# Nanobody design against a Flavobacteriaceae protein tyrosine phosphatase

A phenylalanine on a helix near the N terminus is the most distinctive residue of this site on a Flavobacteriaceae protein tyrosine phosphatase. Charged residues and a leucine share its helix, and loops and further helices lie nearby.

Target sequence: MSEQPSKKEFYRLEDFGIKTILNFRRLKDDAKKAKGTQLQLEHLPLKAAEINEKDIITGLQIINTAQKPILIHCWHGSDRTGVMTAAYRIVFENWSKEDAIKEFRRPEFGYHEKWYPNLVDLLNDLDVTKIRDELGL

Starting nanobody (VHH) sequence: EVQLVESGGGLVQAGGSLRLFCAASGFTLSKYPTAWLRQAPGKRREWVALIDTYGITYYADSVKDRFTISRDNAKNTVSLQMNSLKPEDTAIYFCAREAEGEPILWGQGTQVTVSS

Backbone model:
């Protein structure tokens, strides 16, 4: 429901142990709200209908190199978070594309497949070897 | 009412293993990020492991490859498998849940003691 985290939310996430937050929205200046925390804010603006393999590589590189724990917070929208999580499963956890897509499609994750069928096509079309090479894996 | 209860702590020799459990009541664990943190005597509480709502896991460098966090949605529990334990792993271990708009929910903790 909330489009932007409050200052309280940033302090709570820091207290929980989060080091990095990855946000897929076009940003307002959240740096002011996070001022006073040690949180690193990583921003990768994505539109669910337009996500491509380069966006996946960029997102996975952020996850790979960021201080952990990194949180991809649900206030980013479920379609974008879900497809990136599926890519993470495939590339870092060696899940089959079939298993990752099955998870992405689980109703509790809120993927709007009717509106964004391109995201499953993207996952099926990922060149996993190329992606791992670009990430130094 | 919402509650987290840790269990599984105890005394173990260095090199041994323990499995900690965190049982939730009053809410569904899988809807929230859950973490294990620990506090050794005289030290600040430090983060150990985290599992997010999608099931992605993260570990502190000091425990990576030795500890595994996992979630059992059917039992509404999160566990921490701790292998190759060292004396420096001695601490009270807490599970915690983060939820938007609410204070962090903490368990009461379970003691882990690793003897040399």

All structures here were modelled, and each effect on binding reflects how a prediction rated the interface, with nothing measured. Numbering is sequential along each chain and follows no antibody scheme. Every candidate was built on the best design so far and compared with it.

## The binder's CDR2 and CDR3 loops

The first candidate, Asp52Asn + Tyr54Trp in CDR2, underperformed the starting design in silico. It removed a negative charge and enlarged an aromatic ring. Neither design settled into a reliable pose on the target, so contacts could not explain the result, and both changes were dropped.

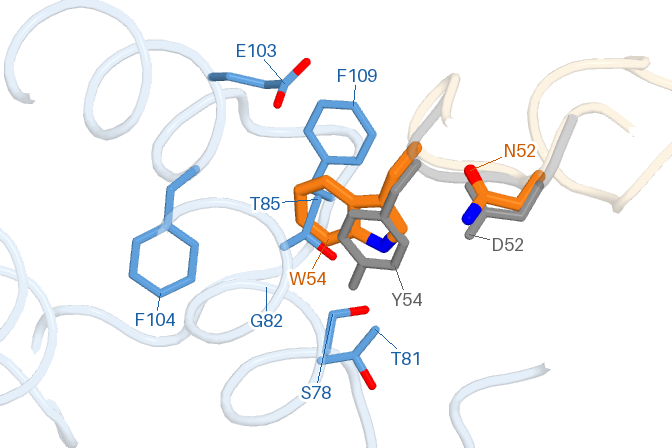
Asp52Asn + Tyr54Trp near target Thr81, Thr85 and Phe109, with old side chains in gray, new ones in orange and target residues in blue. Dashes in these pictures mark polar contacts in a single prediction; the discussion ignores those that don't recur across predictions.

Ile104Phe, in CDR3, was disfavored by the calculation. A branched aliphatic side chain became a larger, flat one, but the binder's placement remained too uncertain to say what either touched.

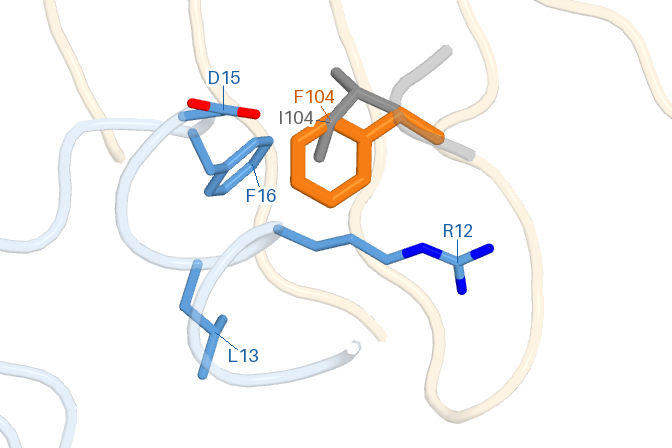
Ile104Phe with target Arg12, Leu13, Asp15 and Phe16.

With Arg97Ile + Glu100His, predicted binding was weaker. Replacing these charged CDR3 residues again produced no trustworthy pose, and neither change could be blamed individually. The starting sequence stayed in place.

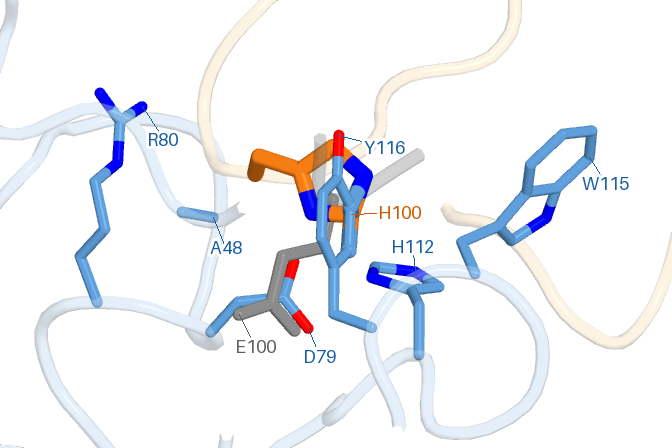
Glu100His near target Asp79, Arg80 and Trp115, with the old binder laid onto the new pose.

Thr57Ile, in CDR2, outperformed the start in silico and was carried forward. The model now placed the nanobody with confidence, although Ile57 itself made no consistent contact with the target. Any benefit was presumably indirect. Isoleucine keeps threonine's branched shape without the hydroxyl, and may have helped arrange the neighboring loop residues.

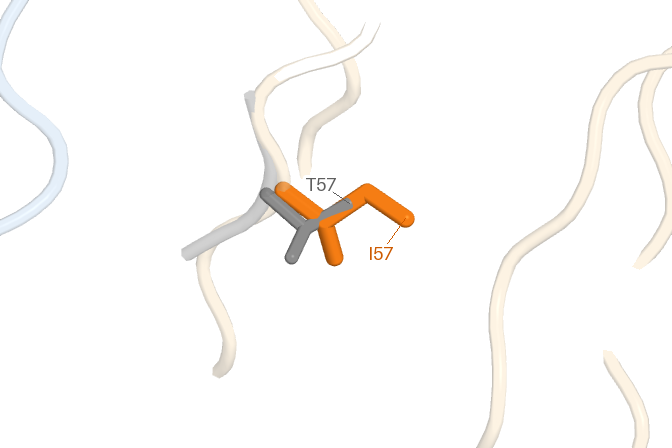
Thr57Ile, with no target residue close enough to be drawn.

## CDR3 and the target's first helix

Ala96Phe + Glu100Trp was strongly disfavored by the calculation. The binder's Ala96 had rested against target Phe16, while its Glu100 only grazed target Met1, Ser2, Glu9 and His73. With both large rings installed, the confident pose was lost. A phenylalanine may not fit where a methyl group already reaches Phe16, but the tryptophan could also have been responsible.

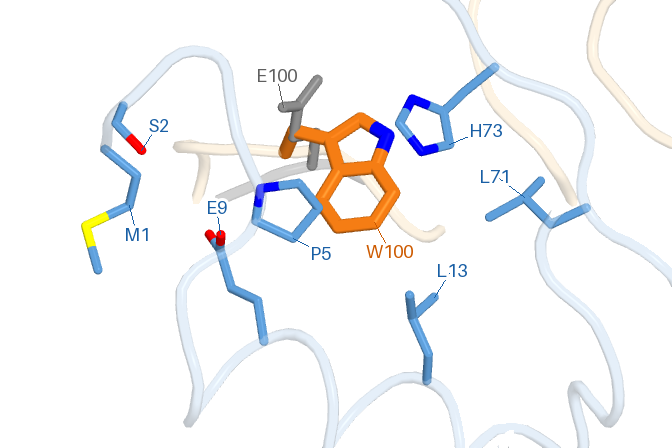
Glu100Trp with target Met1, Ser2, Glu9 and His73.

Predicted binding became much stronger with Glu98Tyr, which was kept. The binder's Glu98 had lain against target Leu13 and Phe16, with its negative charge close to that of target Glu9. Tyr98 preserved that packing, extended it to Glu9 and formed a hydrogen bond with that residue. Elsewhere, binder Glu100 gained contact with target Trp75, and binder Ile104 with target Asp15.

The likely explanation is that one change solved two problems. It removed repulsion between carboxylates, and it supplied a ring suited to the hydrophobic patch, tipped with a hydroxyl that can donate a hydrogen bond to an acid.

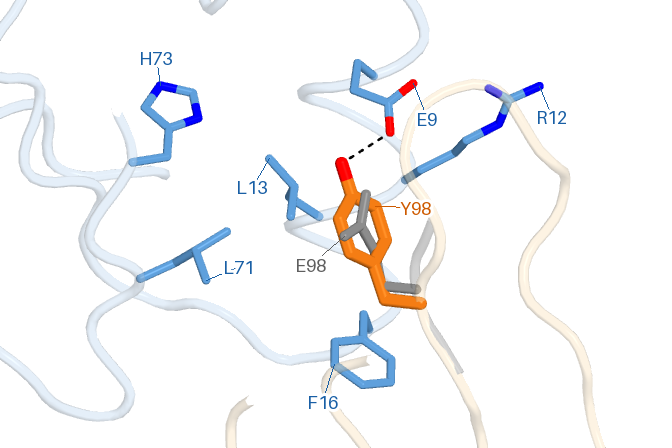
Glu98Tyr with target Glu9, Leu13 and Phe16.

Ala99Lys + Ile104Leu was favored by the calculation, and both changes joined the best design so far. Lys99 only brushed target Glu9, as the alanine had, and Leu104 lay against target Arg12, Asp15 and Phe16, just like the isoleucine. The contacts therefore did not explain the gain. A positive charge near Glu9 or a better fit from leucine's branching might have helped, but neither change was tested alone.

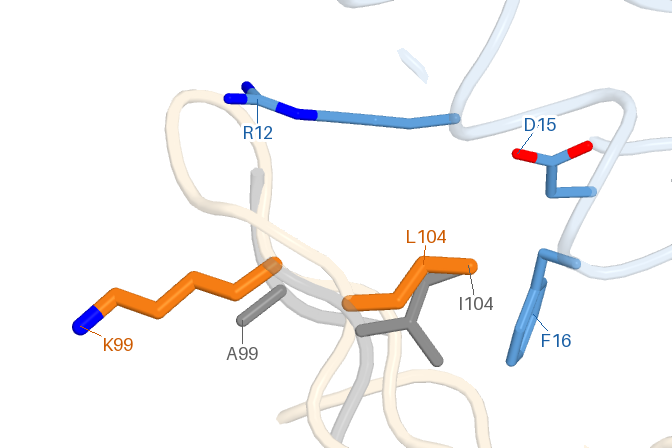
Ala99Lys + Ile104Leu with target Arg12, Asp15 and Phe16.

## CDR2, the Pro69 loop and the helices around Thr85

Leu50Thr + Tyr58Asp underperformed in silico. The binder's Leu50 had packed against target Phe16 and Pro69, which the shorter Thr50 scarcely reached. Its Tyr58 had covered target Lys68, Pro69 and Ile70. Asp58 still met Lys68 and Pro69, but exchanged the packing on Ile70 for a hydrogen bond to that residue's backbone. The pair probably gave up more nonpolar contact than the new bond could repay, though the cost could not be divided between them.

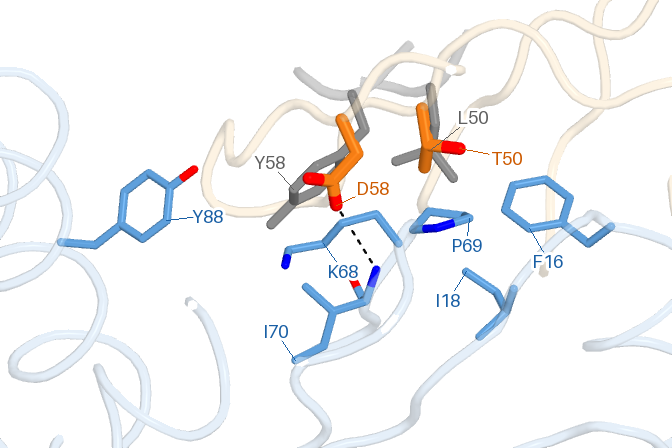
Leu50Thr + Tyr58Asp with target Phe16, Lys68, Pro69 and Ile70.

Tyr54Leu made predicted binding much weaker. The binder's tyrosine had spread across target Thr81, Gly82, Thr85 and Phe109, while its backbone hydrogen-bonded to target Arg89. Leucine retained that bond and the contacts with Thr85 and Phe109, but no longer reached Thr81 or Gly82.

Hydrophobicity alone was evidently insufficient, and the tyrosine's length and flat shape seem to matter. Glycine has no side chain, which lets a ring lie close against a helix. The earlier tryptophan offered no evidence that any large ring would do, although it came with another change and without a reliable pose.

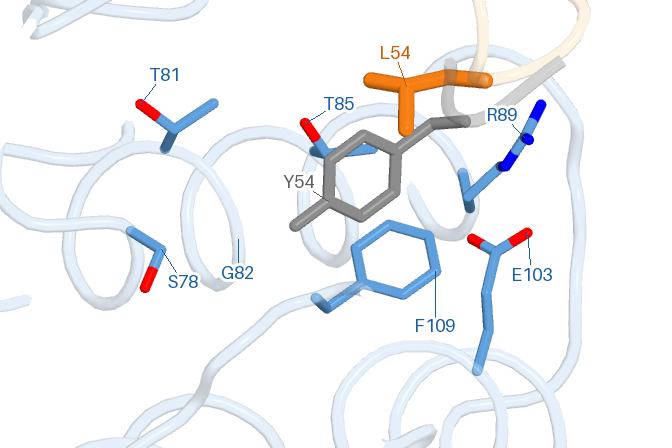
Tyr54Leu with target Thr81, Gly82, Thr85, Arg89 and Phe109.

The calculation heavily disfavored Asp52Pro. Neither residue touched the target consistently, and the differences appeared elsewhere. Binder Tyr54 gained contact with target Glu103 but lost Thr81 and its backbone hydrogen bond to Arg89, while binder Leu104 lost target Arg12. This suggests that Asp52 supports the CDR2 shape that presents Tyr54, a job for which proline, with its restricted backbone and no amide hydrogen, may be poorly suited.

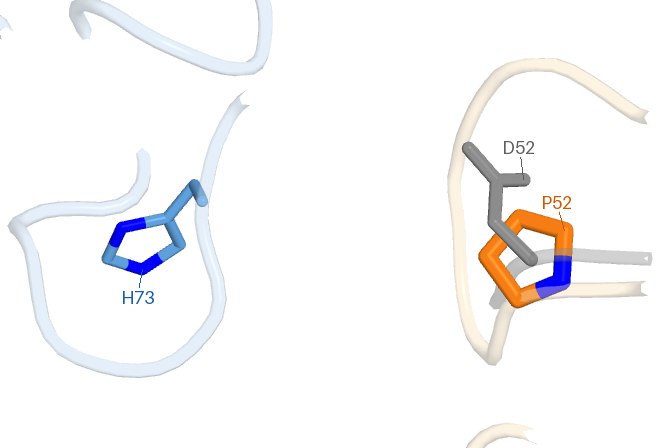
Asp52Pro with target His73.

Asp52His also underperformed by a wide margin in silico. Unlike the aspartate, His52 reached the target, hydrogen-bonding to the backbone of Ile70 and packing against Leu71. Those added contacts did not account for the outcome. Together with the proline result and the earlier paired asparagine change, it was consistent with Asp52 having a structural role that extra target contacts could not replace.

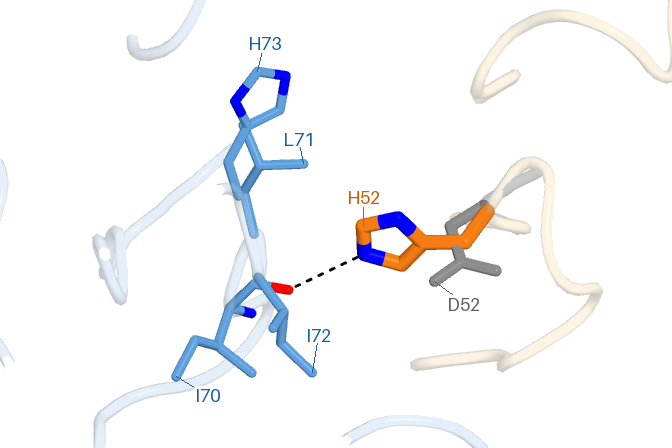
Asp52His with target Ile70, Leu71, Ile72 and His73.

## CDR3 beside Arg12

Glu102Asp left predicted binding essentially unchanged and was not adopted. The binder's Glu102 had only skimmed target Arg12, whereas Asp102 formed a backbone hydrogen bond with it. Shortening the side chain while keeping its charge seemed to matter little at this edge of the interface, even with the new bond.

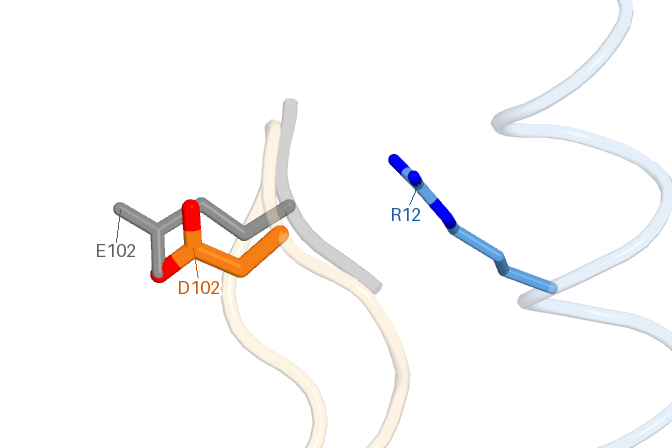
Glu102Asp with target Arg12.

Next door, Pro103Gly was disfavored by the calculation. Proline and glycine both made only glancing contact with target Arg12, so the contacts offered no explanation. Glycine allows much more backbone freedom, and it may have loosened the stretch of CDR3 that positions Leu104.

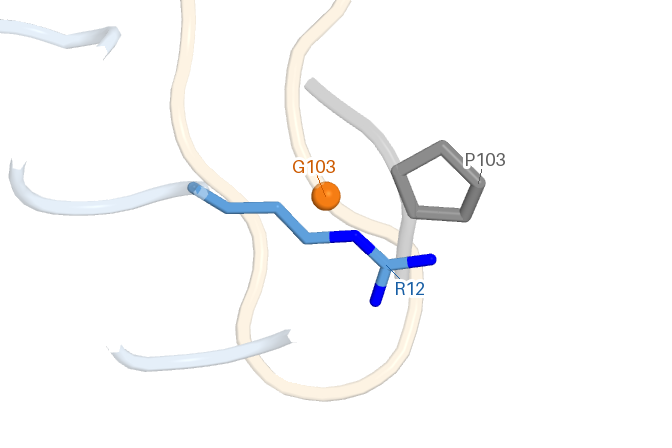
Pro103Gly with target Arg12.

## Binder position 35 and target Phe16

For Ala35Ile + Asp52Ser, predicted binding was far weaker. The binder's Ala35, in CDR1, had packed against target Phe16. Ile35 instead grazed target Leu13 and Leu71, and Ser52 met target Ile72, which the aspartate had not.

The whole pose had shifted. Binder Pro33, Leu50 and Ala96 all lost Phe16, which now lay against binder Leu37 and Arg45, while binder Arg44 formed a salt bridge with target Asp15. The larger isoleucine may have crowded Phe16 out of its pocket, but Asp52 had already proved sensitive, so either change could have contributed.

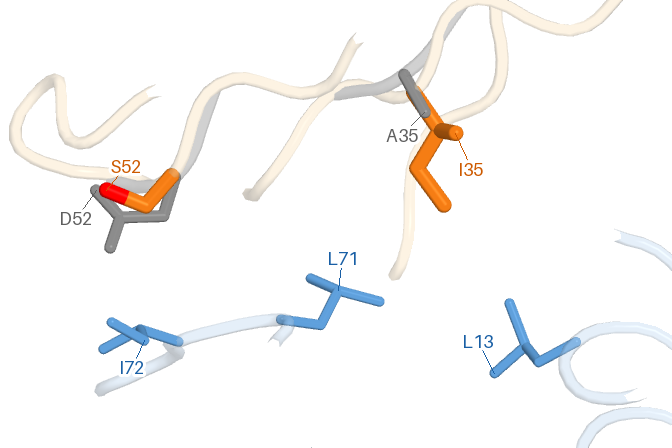
Ala35Ile + Asp52Ser with target Leu13, Leu71 and Ile72, with the old binder laid onto the new pose.

On its own, Ala35Lys underperformed badly in silico. Lys35 still packed against target Phe16 and added a hydrogen bond to its backbone. Binder Gly55 gained a backbone hydrogen bond to target Arg89, Tyr58 bonded to the backbone of target Ile70, and Tyr98 reached target Arg12. However, binder Trp47 lost target Gly17, Ala96 lost Phe16, and Leu104 lost Arg12. A long, charged side chain probably disturbed the close fit of a largely nonpolar pocket.

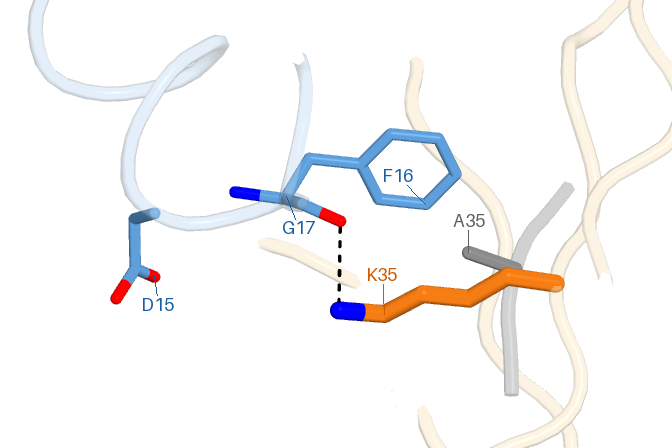
Ala35Lys with target Asp15, Phe16 and Gly17.

Ala35Arg was likewise strongly disfavored by the calculation. Arg35 kept the alanine's contact with target Phe16 and hydrogen-bonded to its backbone. Binder Tyr98 gained target Arg12 and binder Glu100 gained target Glu9, while binder Trp47 again came away from Gly17. Every replacement tried at position 35 was larger than alanine, so limited room is the simplest shared explanation, with burial of charge a possible extra cost for lysine and arginine.

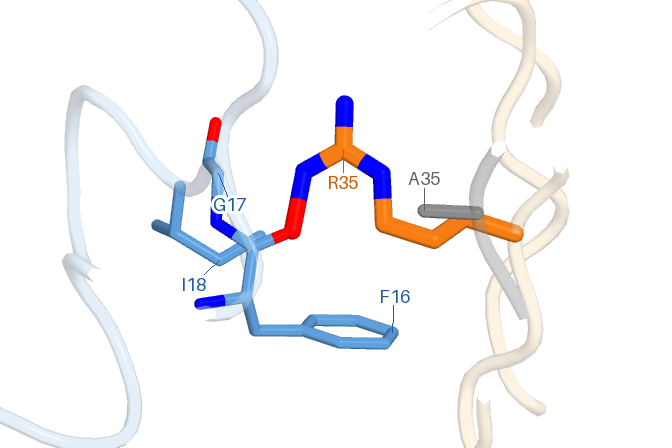
Ala35Arg with target Phe16, Gly17 and Ile18.

## The whole interface

The best design overall carried Thr57Ile + Glu98Tyr + Ala99Lys + Ile104Leu. It far outperformed the starting nanobody in silico, and its interface was predicted with confidence.

Final sequence: EVQLVESGGGLVQAGGSLRLFCAASGFTLSKYPTAWLRQAPGKRREWVALIDTYGIIYYADSVKDRFTISRDNAKNTVSLQMNSLKPEDTAIYFCARYKEGEPLLWGQGTQVTVSS

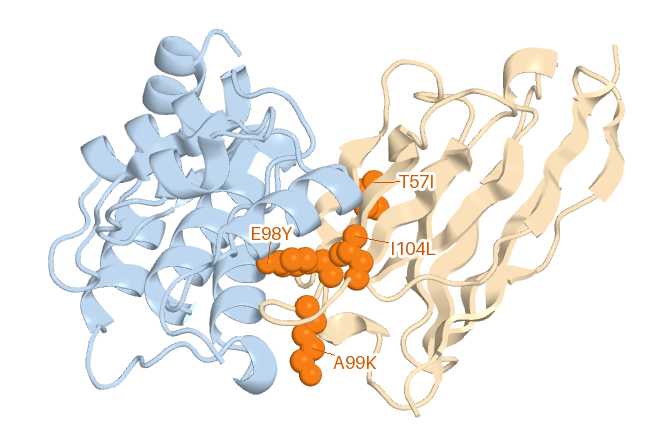
The final complex, with the target in pale blue, the binder in pale orange and side chains that differ from the start as orange spheres.

The predictions favor a binder that surrounds target Phe16 with close-fitting, uncharged side chains. Here those were Pro33, Ala35, Leu50, Ala96, Tyr98 and Leu104. Position 35 did best as a small residue, and the same may hold at 96. At 98, the predictions favor a tyrosine that covers target Leu13 and Phe16 and hydrogen-bonds to Glu9, which also bonded to the backbone of binder Gly101.

Beyond that pocket, the favored design used broad aromatic and aliphatic surfaces. Binder Trp47 and Tyr58 covered the loop around target Pro69, Tyr54 spanned target Thr81, Gly82, Thr85 and Phe109, and Ile56 met target Thr85 and Tyr88. The predictions also favor Asp52, Ile57 and Pro103, probably for their effects on loop shape, since they made little or no target contact.

The calculations argue against an acid at position 98 beside target Glu9, bulk or charge at 35, and a shorter side chain at 54. They also caution against giving up packing for a hydrogen bond, as several candidates gained such bonds and still had weaker predicted binding.